The binder covered a patch of strands and adjoining loops on a carboxypeptidase regulatory-like domain-containing protein from Bythopirellula, where exposed hydrophobic side chains lay among polar and charged ones.

Target sequence: MVAAILTASCGGCGSSDRSVVTGHVIRADGSPLALARVIAVSSDGDKTAYASTDTDGSYEITLGSEARGIPPGTYSVYLIEDRGVEEGKMKRTIAKKYTDPNTSGLSIDVVAGESKVFDITTDPP

Starting nanobody (VHH) sequence: QVQLVESGGGLVQAGGSLRLSCAASGFIFSNNIMYWYRQAPGKEREWVAAIYPGGDGAEYADSVKGRFTISRDNAKNTVYLQMNSLKPEDTAVYYCYVVLPDDYWGQGTQVTVSA

The two are predicted to dock like this:
Amino acid sequence: MVAAILTASCGGCGSSDRSVVTGHVIRADGSPLALARVIAVSSDGDKTAYASTDTDGSYEITLGSEARGIPPGTYSVYLIEDRGVEEGKMKRTIAKKYTDPNTSGLSIDVVAGESKVFDITTDPP
Amino acid sequence: QVQLVESGGGLVQAGGSLRLSCAASGFIFSNNIMYWYRQAPGKEREWVAAIYPGGDGAEYADSVKGRFTISRDNAKNTVYLQMNSLKPEDTAVYYCYVVLPDDYWGQGTQVTVSA
């Protein structure tokens, strides 16, 4: 009689419920919003996911150091333009409302296992 | 936890070169802009350079354009600052920097340029 071999499953340790969120941030005139940060805060405030935009405005939001994607849930999104330029040379290029998750009007609903493209077109200042 | 560790500073004569490195951990390095700042004695910390996530674009303060080059190796989670044609005015502590929701600074590496 051959004994059944049970494979232990690793309950709750996988990342299979995470979803990859990517997109582009583009200004109203069609120019990319480069050198900016895209920040997503979960509705319960427990999770903050983030990315920087590349030269073409592209981004991929992640949470923490290890895994692609973010957990399912509703996220409020806000945008911060670059802080690394010389002092006094930075001018806002997008509307102020985008700098606060409570005023941005930007929201992502993340569903487990479904990659999402979240493109953002910003209003001028 | 986010950590930034600079190295490569030292004493060099004017006209010389140094290469700084910053090893990063605790976040997805390849998705984020990386920065160099510096602070000269008695002065406020000032921005030097920034490099885009993919490493194919960079920005520089006017005072270092043409002399400094920022680069990154996303496989090694490391950002570099190649400093050429150094001047006594470049003497400072150089800091690696990233802003996720919060600001994170390295401990800095001293660069001293003698006349």
């Amino acid at each position: 009689m051959v004994a059944a071999i049970l494979t232990a499953s690793c309950g709750g340790c996988g990342s299979s419920d995470r979803s990859v969120v990517t997109g582009h941030v583009i200004r109203a005139d069609g120019s990319p919003l480069a050198l900016a940060r895209v920040i997503a805060v979960s509705s319960d405030g427990d999770k903050t996911a983030y990315a920087s935009t590349d030269t073409d405005g592209s981004y991929e939001i992640t949470l923490g150091s290890e895994a692609r994607g973010i957990p399912p849930g509703t996220y409020s999104v806000y945008l911060i333009e670059d802080r690394g330029v010389e002092e006094g040379k930075m001018k806002r290029t997008i509307a102020k409302k985008y700098t606060d998750p409570n005023t941005s009007g930007l929201s992502i609903d993340v569903v487990a296992g479904e990659s999402k493209v979240f493109d953002i077109t910003t209003d001028p200042p | 936890q986010v950590q930034l560790v600079e190295s490569g500073g030292g004493l060099v004569q004017a006209g010389g070169s140094l290469r700084l490195s910053c090893a990063a951990s605790g976040f997805i390095f390849s998705n984020n802009i990386m920065y160099w700042y510096r602070q000269a004695p008695g002065k406020e910390r000032e921005w030097v350079a920034a490099i885009y996530p993919g490493g194919d674009g960079a920005e520089y303060a006017d005072s270092v354009k043409g002399r400094f080059t920022i680069s990154r190796d996303n496989a090694k989670n490391t950002v570099y600052l190649q400093m050429n044609s150094l001047k006594p005015e470049d003497t400072a502590v150089y800091y690696c920097y990233v802003v996720l929701p919060d600001d994170y600074w390295g401990q800095g590496t001293q660069v001293t340029v003698s006349a």

Residues were numbered sequentially along each chain, not by an antibody scheme. Initially, the binder's CDR1 lay against target L35 and S52, CDR2 against target D54 and T55, and CDR3 against target R37, T48 and Y50. All structures and binding outcomes were in silico predictions from a model of the interface, not measurements. Each variant was made from, and compared with, the current lead, meaning the best design up to that point.

Round 1 applied F27R/Y35P to CDR1 of the starting design. Binder F27 had grazed target Y50, G64 and S65, while binder Y35 had packed against and hydrogen-bonded to target D82. The variant showed far poorer predicted binding and was dropped. No reliable complex was obtained. Proline removes the tyrosine hydroxyl and can disrupt a strand, but the effects of the two substitutions could not be separated.

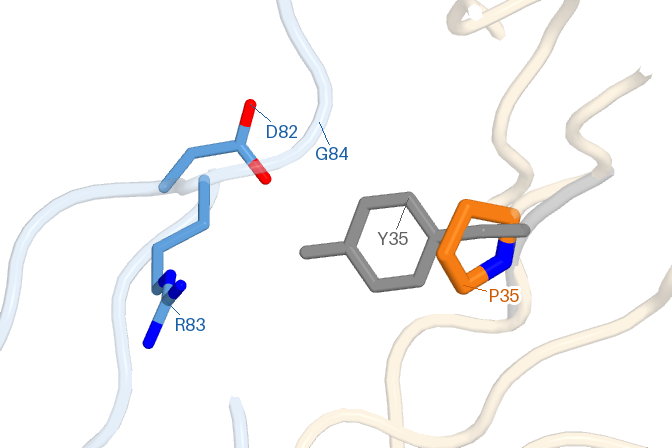
Y35P overlaid on the earlier pose near target D82, R83 and G84, with the old side chain gray, the new one orange and target residues blue. Only one of the repeated predictions is pictured each time, with dashes for its possible hydrogen bonds; the discussion ignores those that don't recur across predictions.

Round 2 made G57R in CDR2, where the glycine had only brushed target T55. Introducing it lowered predicted binding. The arginine rested against target T55, binder Y35 gained a hydrogen bond to target R37, and binder P101 reached target I39. These added contacts did not explain the decline.

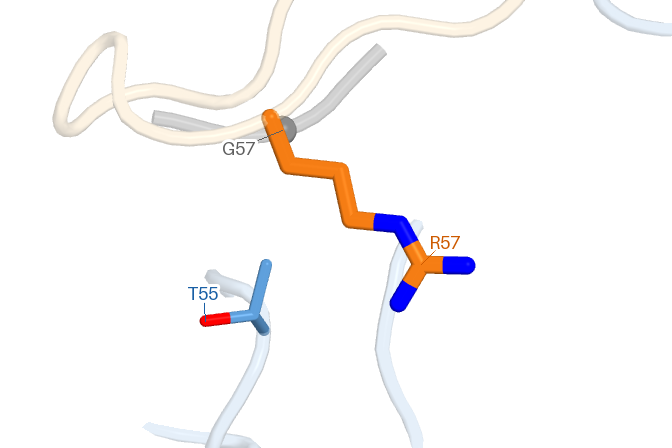
G57R beside target T55.

Round 3 examined N31A in CDR1. The asparagine had formed a backbone-to-backbone hydrogen bond with target S52 and another bond to the backbone of target E60. Modelled binding was greatly diminished, and the binder could not be placed with confidence. Alanine lacks the side-chain amide, which may have helped anchor the loop in this design.

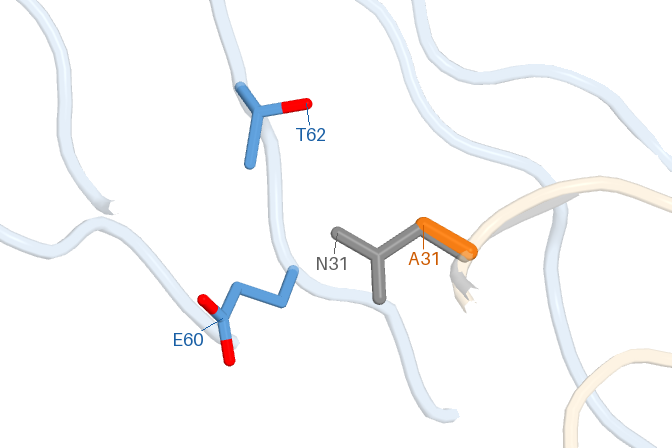
N31A overlaid on the earlier pose, with target E60 and T62.

In round 4, F27N replaced the CDR1 ring that lay lightly against target Y50, G64 and S65. The variant showed much poorer computed binding and had no dependable pose. With so little direct contact to lose, the phenylalanine may have mattered mainly for the shape of its own loop.

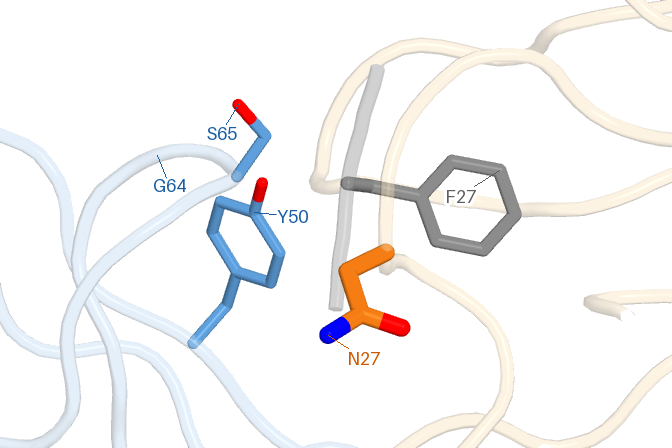
F27N overlaid on the earlier pose, with target Y50, G64 and S65.

Round 5 made I33W in CDR1. The isoleucine had packed against target L35 and S52, with its backbone hydrogen-bonded to the latter. Introducing tryptophan reduced predicted binding. It spread over target L35, A36, R37, S52 and R83 and bonded to the backbone of target T53, but binder N31 and Y35 lost their hydrogen bonds. The large ring probably displaced its neighbours.

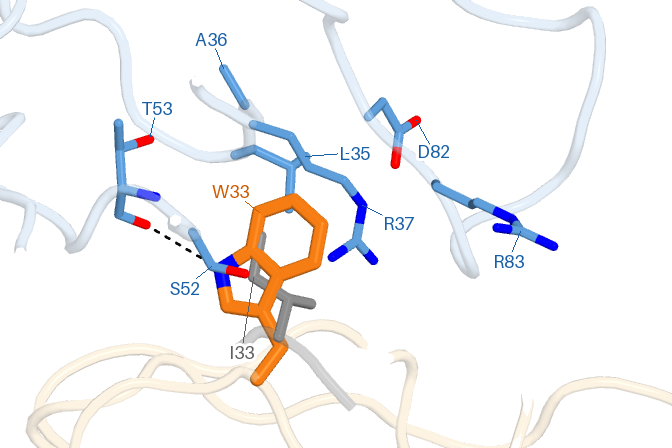
I33W among target L35, A36, R37, S52, T53, D82 and R83.

Round 6 examined Y35E, which replaced the CDR1 tyrosine bonded to target D82. Predicted binding was diminished by it. The glutamate formed a salt bridge with target R37, but the binder sat in a different pose. A carboxylate would be expected to repel target D82 where the hydroxyl could donate a hydrogen bond, which may have driven the shift.

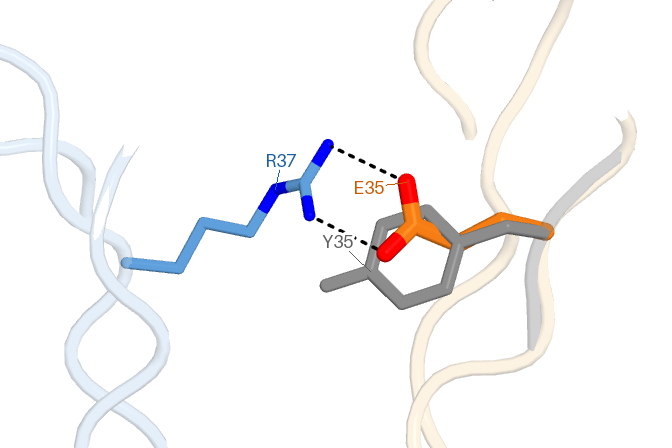
Y35E and target R37, with the old binder overlaid on the new pose.

In round 7, V99G removed a CDR3 side chain that had leaned on target R37. The variant showed better predicted binding and replaced the starting design as the current lead. Glycine scarcely contacted the arginine, so the gain may have come from relieved crowding or from a backbone conformation less accessible to valine.

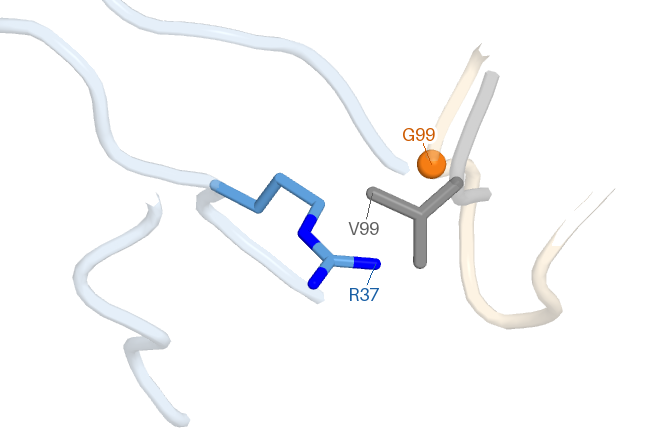
V99G beside target R37.

Round 8 made F27L, replacing the CDR1 phenylalanine that skimmed target Y50, G64 and S65. Introducing leucine sharply lowered modelled binding. It touched the same residues and target E66 only faintly, while binder N31 lost its backbone pairing with target S52. Together with F27N, this suggested that the loop depended on the ring's size or shape, for which hydrophobicity alone was no substitute.

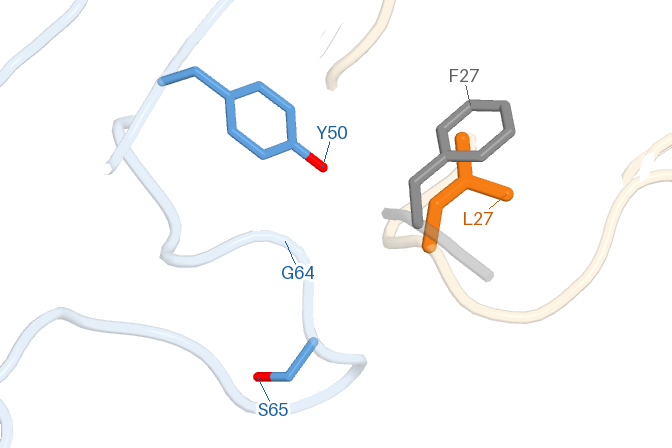
F27L near target Y50, G64 and S65.

Round 9 examined G54S in CDR2, where the glycine backbone had hydrogen-bonded to target D54. Predicted binding was enhanced, and V99G/G54S became the current lead. Serine kept the backbone bond and added another to the same aspartate. A small hydroxyl donor suits a carboxylate, and this probably outweighed the lost packing between binder I28 and target E66.

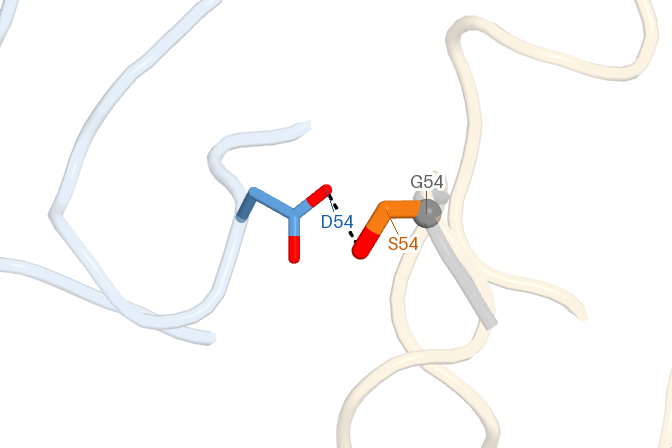
G54S beside target D54.

Round 10 combined I28M/D103W. Binder I28 in CDR1 had rested on target T62 and S65, whereas binder D103 in CDR3 had no persistent contact. The variant showed essentially unchanged computed binding and was not kept. Methionine lay against target T62, E66, A67 and R68, the backbone of binder G26 bonded to target E66, and the tryptophan found no steady partner. Wider contact at this edge apparently added little.

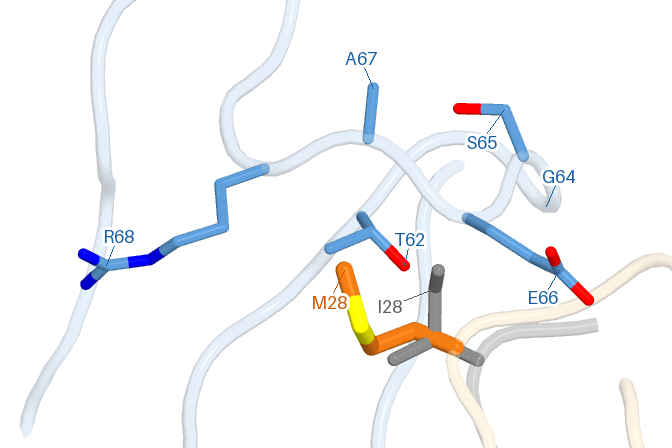
I28M with target T62 and the stretch from G64 to R68.

Round 11 made I33N at the CDR1 isoleucine seated on target L35 and S52. Introducing it weakened predicted binding. Asparagine retained those contacts and the backbone bond to target S52. Binder Y35 gained packing on target L35, and binder D103 a salt bridge with target R37. However, the tyrosine lost its bond to target D82, and binder P53 slipped off target S52 and T53. As with tryptophan, replacing the isoleucine seemed to unsettle the surrounding fit.

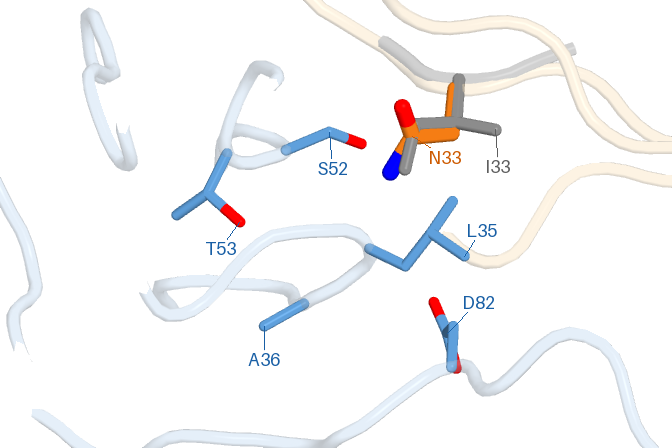
I33N among target L35, A36, S52, T53 and D82.

Round 12 examined N31K/Y52T. Binder N31 had bonded to the backbones of target S52 and E60, and binder Y52 in CDR2 had covered target A34, L35, D54 and T55. Modelled binding was enhanced, and both substitutions joined the current lead. Threonine packed against target L35 and D54 and hydrogen-bonded to target D54 and T55, while lysine hardly reached target S52.

Nearby, binder I33, W47 and A50 gained packing on target A36, R83 and L35, respectively, although binder I28, P53 and L100 each lost a contact. The smaller, polar threonine may have seated CDR2 closely enough to offset the missing asparagine bonds, but neither substitution was tested alone.

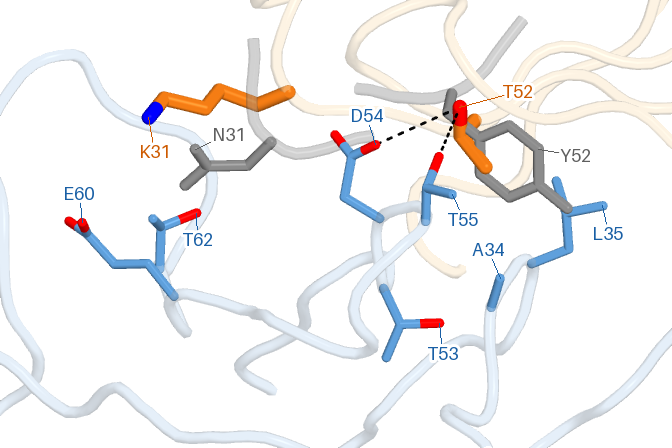
Y52T and N31K with target A34, L35, T53, D54, T55, E60 and T62.

In round 13, S54D/G99D replaced the CDR2 serine bonded to target D54 and the CDR3 glycine bordering target R37. The variant showed far poorer predicted binding, with no credible pose. Repulsion from target D54 and renewed crowding near target R37 were both plausible causes, despite the arginine's complementary charge.

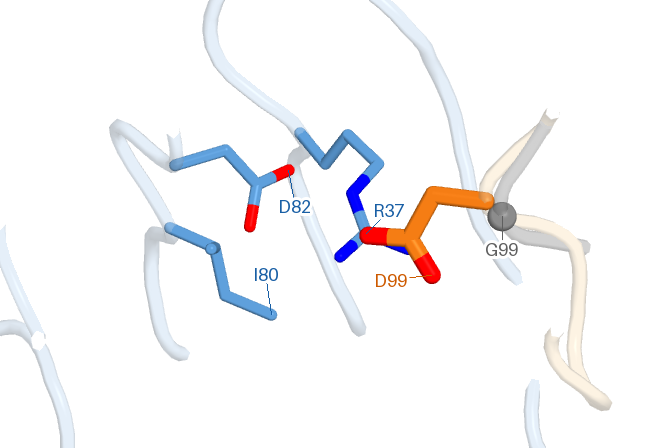
G99D overlaid on the earlier pose, with target R37, I80 and D82.

Round 14 made P101S in CDR3, where proline had lain against target T48 and Y50. Introducing serine left predicted binding about the same, and the proline was retained. Serine covered the same residues, the backbones of binder G99 and L100 bonded to target R37, and binder E46 formed a salt bridge with target K89. Greater loop flexibility may have cancelled these gains.

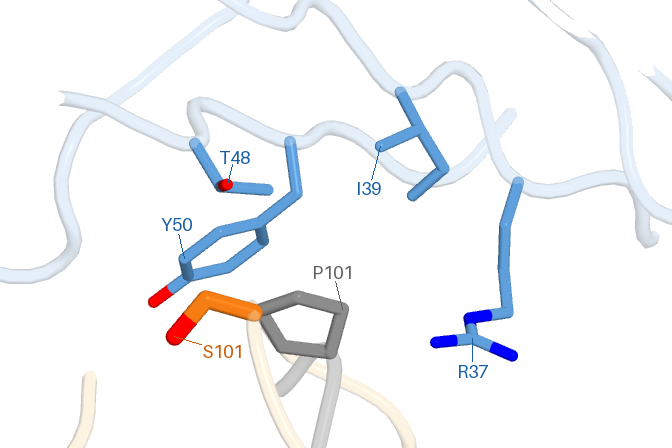
P101S near target R37, I39, T48 and Y50.

Round 15 examined S54Y/D56S in CDR2. Binder S54 had bonded to target D54 through both backbone and side chain, and binder D56 had just reached target T55. Computed binding was severely diminished. Tyrosine packed against target D54 but kept only the backbone bond. The new serine bonded to target D54 and T55, yet binder T52 and G57 lost their bonds to target T55. The pair probably distorted the loop's hydrogen-bond network.

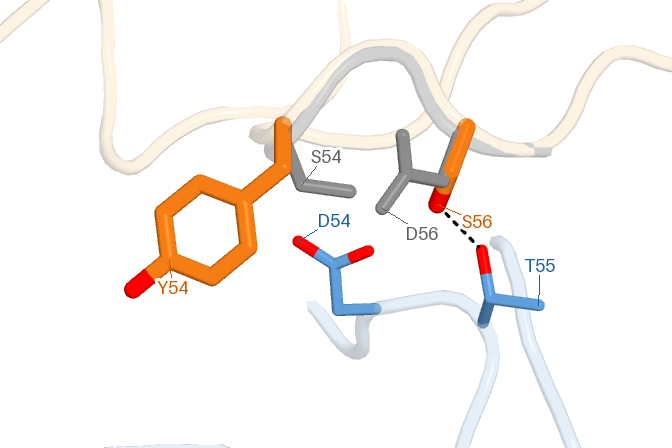
S54Y and D56S beside target D54 and T55.

In round 16, A50L enlarged the CDR2 alanine that sat against target L35. The variant showed much poorer predicted binding and could not be reliably positioned. The space beside the target leucine likely accommodated a methyl group but not a longer, branched chain.

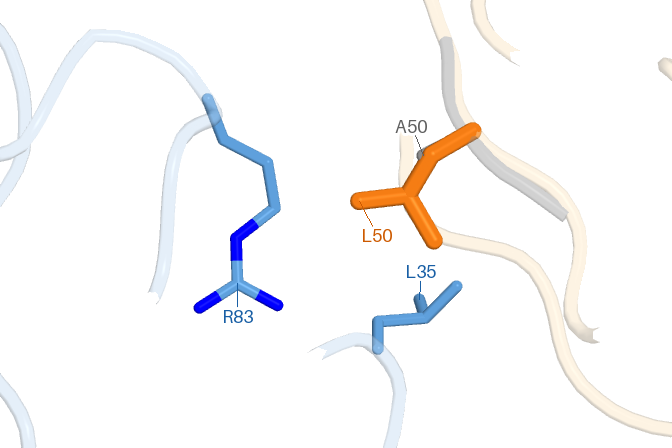
A50L overlaid on the earlier pose, with target L35 and R83.

Round 17 made T52K at the CDR2 threonine that touched target L35 and bonded to target D54 and T55. Introducing lysine greatly lowered modelled binding. It kept contact with target L35 and a bond to target T55, but did not engage target D54 despite its opposite charge. Binder W47 reached target G84, while binder A50 left target L35 and binder G57 lost its bond to target T55. Lysine was probably too long for the close fit that threonine allowed.

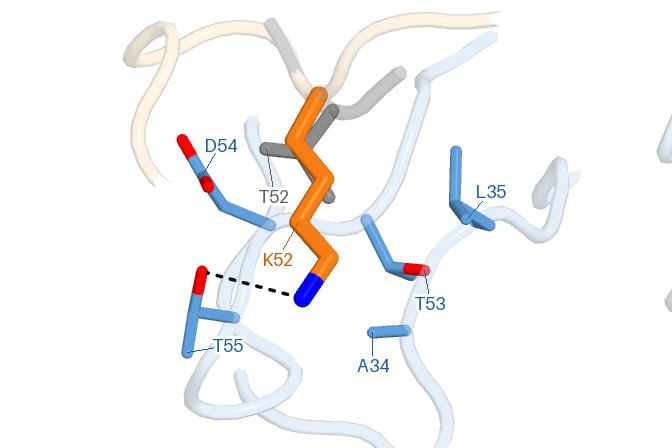
T52K among target A34, L35, T53, D54 and T55.

Round 18 examined G57Y in CDR2, where the glycine backbone by then hydrogen-bonded to target T55. Predicted binding was largely unaffected, and the substitution was not adopted. The ring lay over target A34, L35 and T55, and binder S54 and D56 gained contacts with target T55. Bulk was therefore tolerated here, so the earlier decline with arginine may have reflected its charge or the different CDR2 sequence around it.

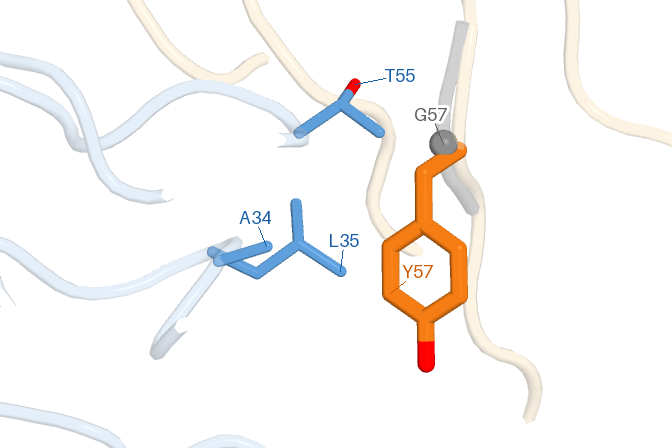
G57Y beside target A34, L35 and T55.

The best design overall was the lead established in round 12. It carried N31K/Y52T/G54S/V99G, had a confidently modelled interface and was predicted to bind far better than the starting nanobody.

Final sequence: QVQLVESGGGLVQAGGSLRLSCAASGFIFSKNIMYWYRQAPGKEREWVAAITPSGDGAEYADSVKGRFTISRDNAKNTVYLQMNSLKPEDTAVYYCYVGLPDDYWGQGTQVTVSA

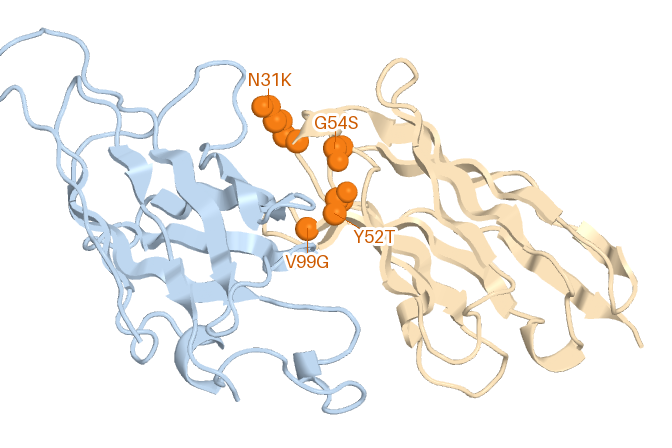
The final complex, with the target pale blue, the binder pale orange and the side chains that differ from the start as orange spheres.

Taken together, the predictions favored small hydroxyl side chains at binder positions 52 and 54, which joined the backbone of binder G57 in hydrogen-bonding to target D54 and T55. Around target L35 they favored compact hydrophobic packing from binder I33 and A50. Binder Y35 supplied a ring and a hydrogen-bond donor for target D82, supported by framework W47 against target R83 and M90 and by a salt bridge from binder E59 to target R83. In CDR3, glycine was preferred at position 99 beside target R37, with binder L100 and P101 covering target Y50. Phenylalanine was preferred at binder position 27 despite its light contact, and binder N31 was replaced without predicted loss only as part of N31K/Y52T.

The predictions disfavored larger side chains at binder positions 33, 50 and 52, asparagine at 33, and an acid facing target D82. Paired substitutions suggested similar caution over an acid or a large ring facing target D54. Additional contacts alone did not ensure better predicted binding, especially when they came at the expense of established hydrogen bonds.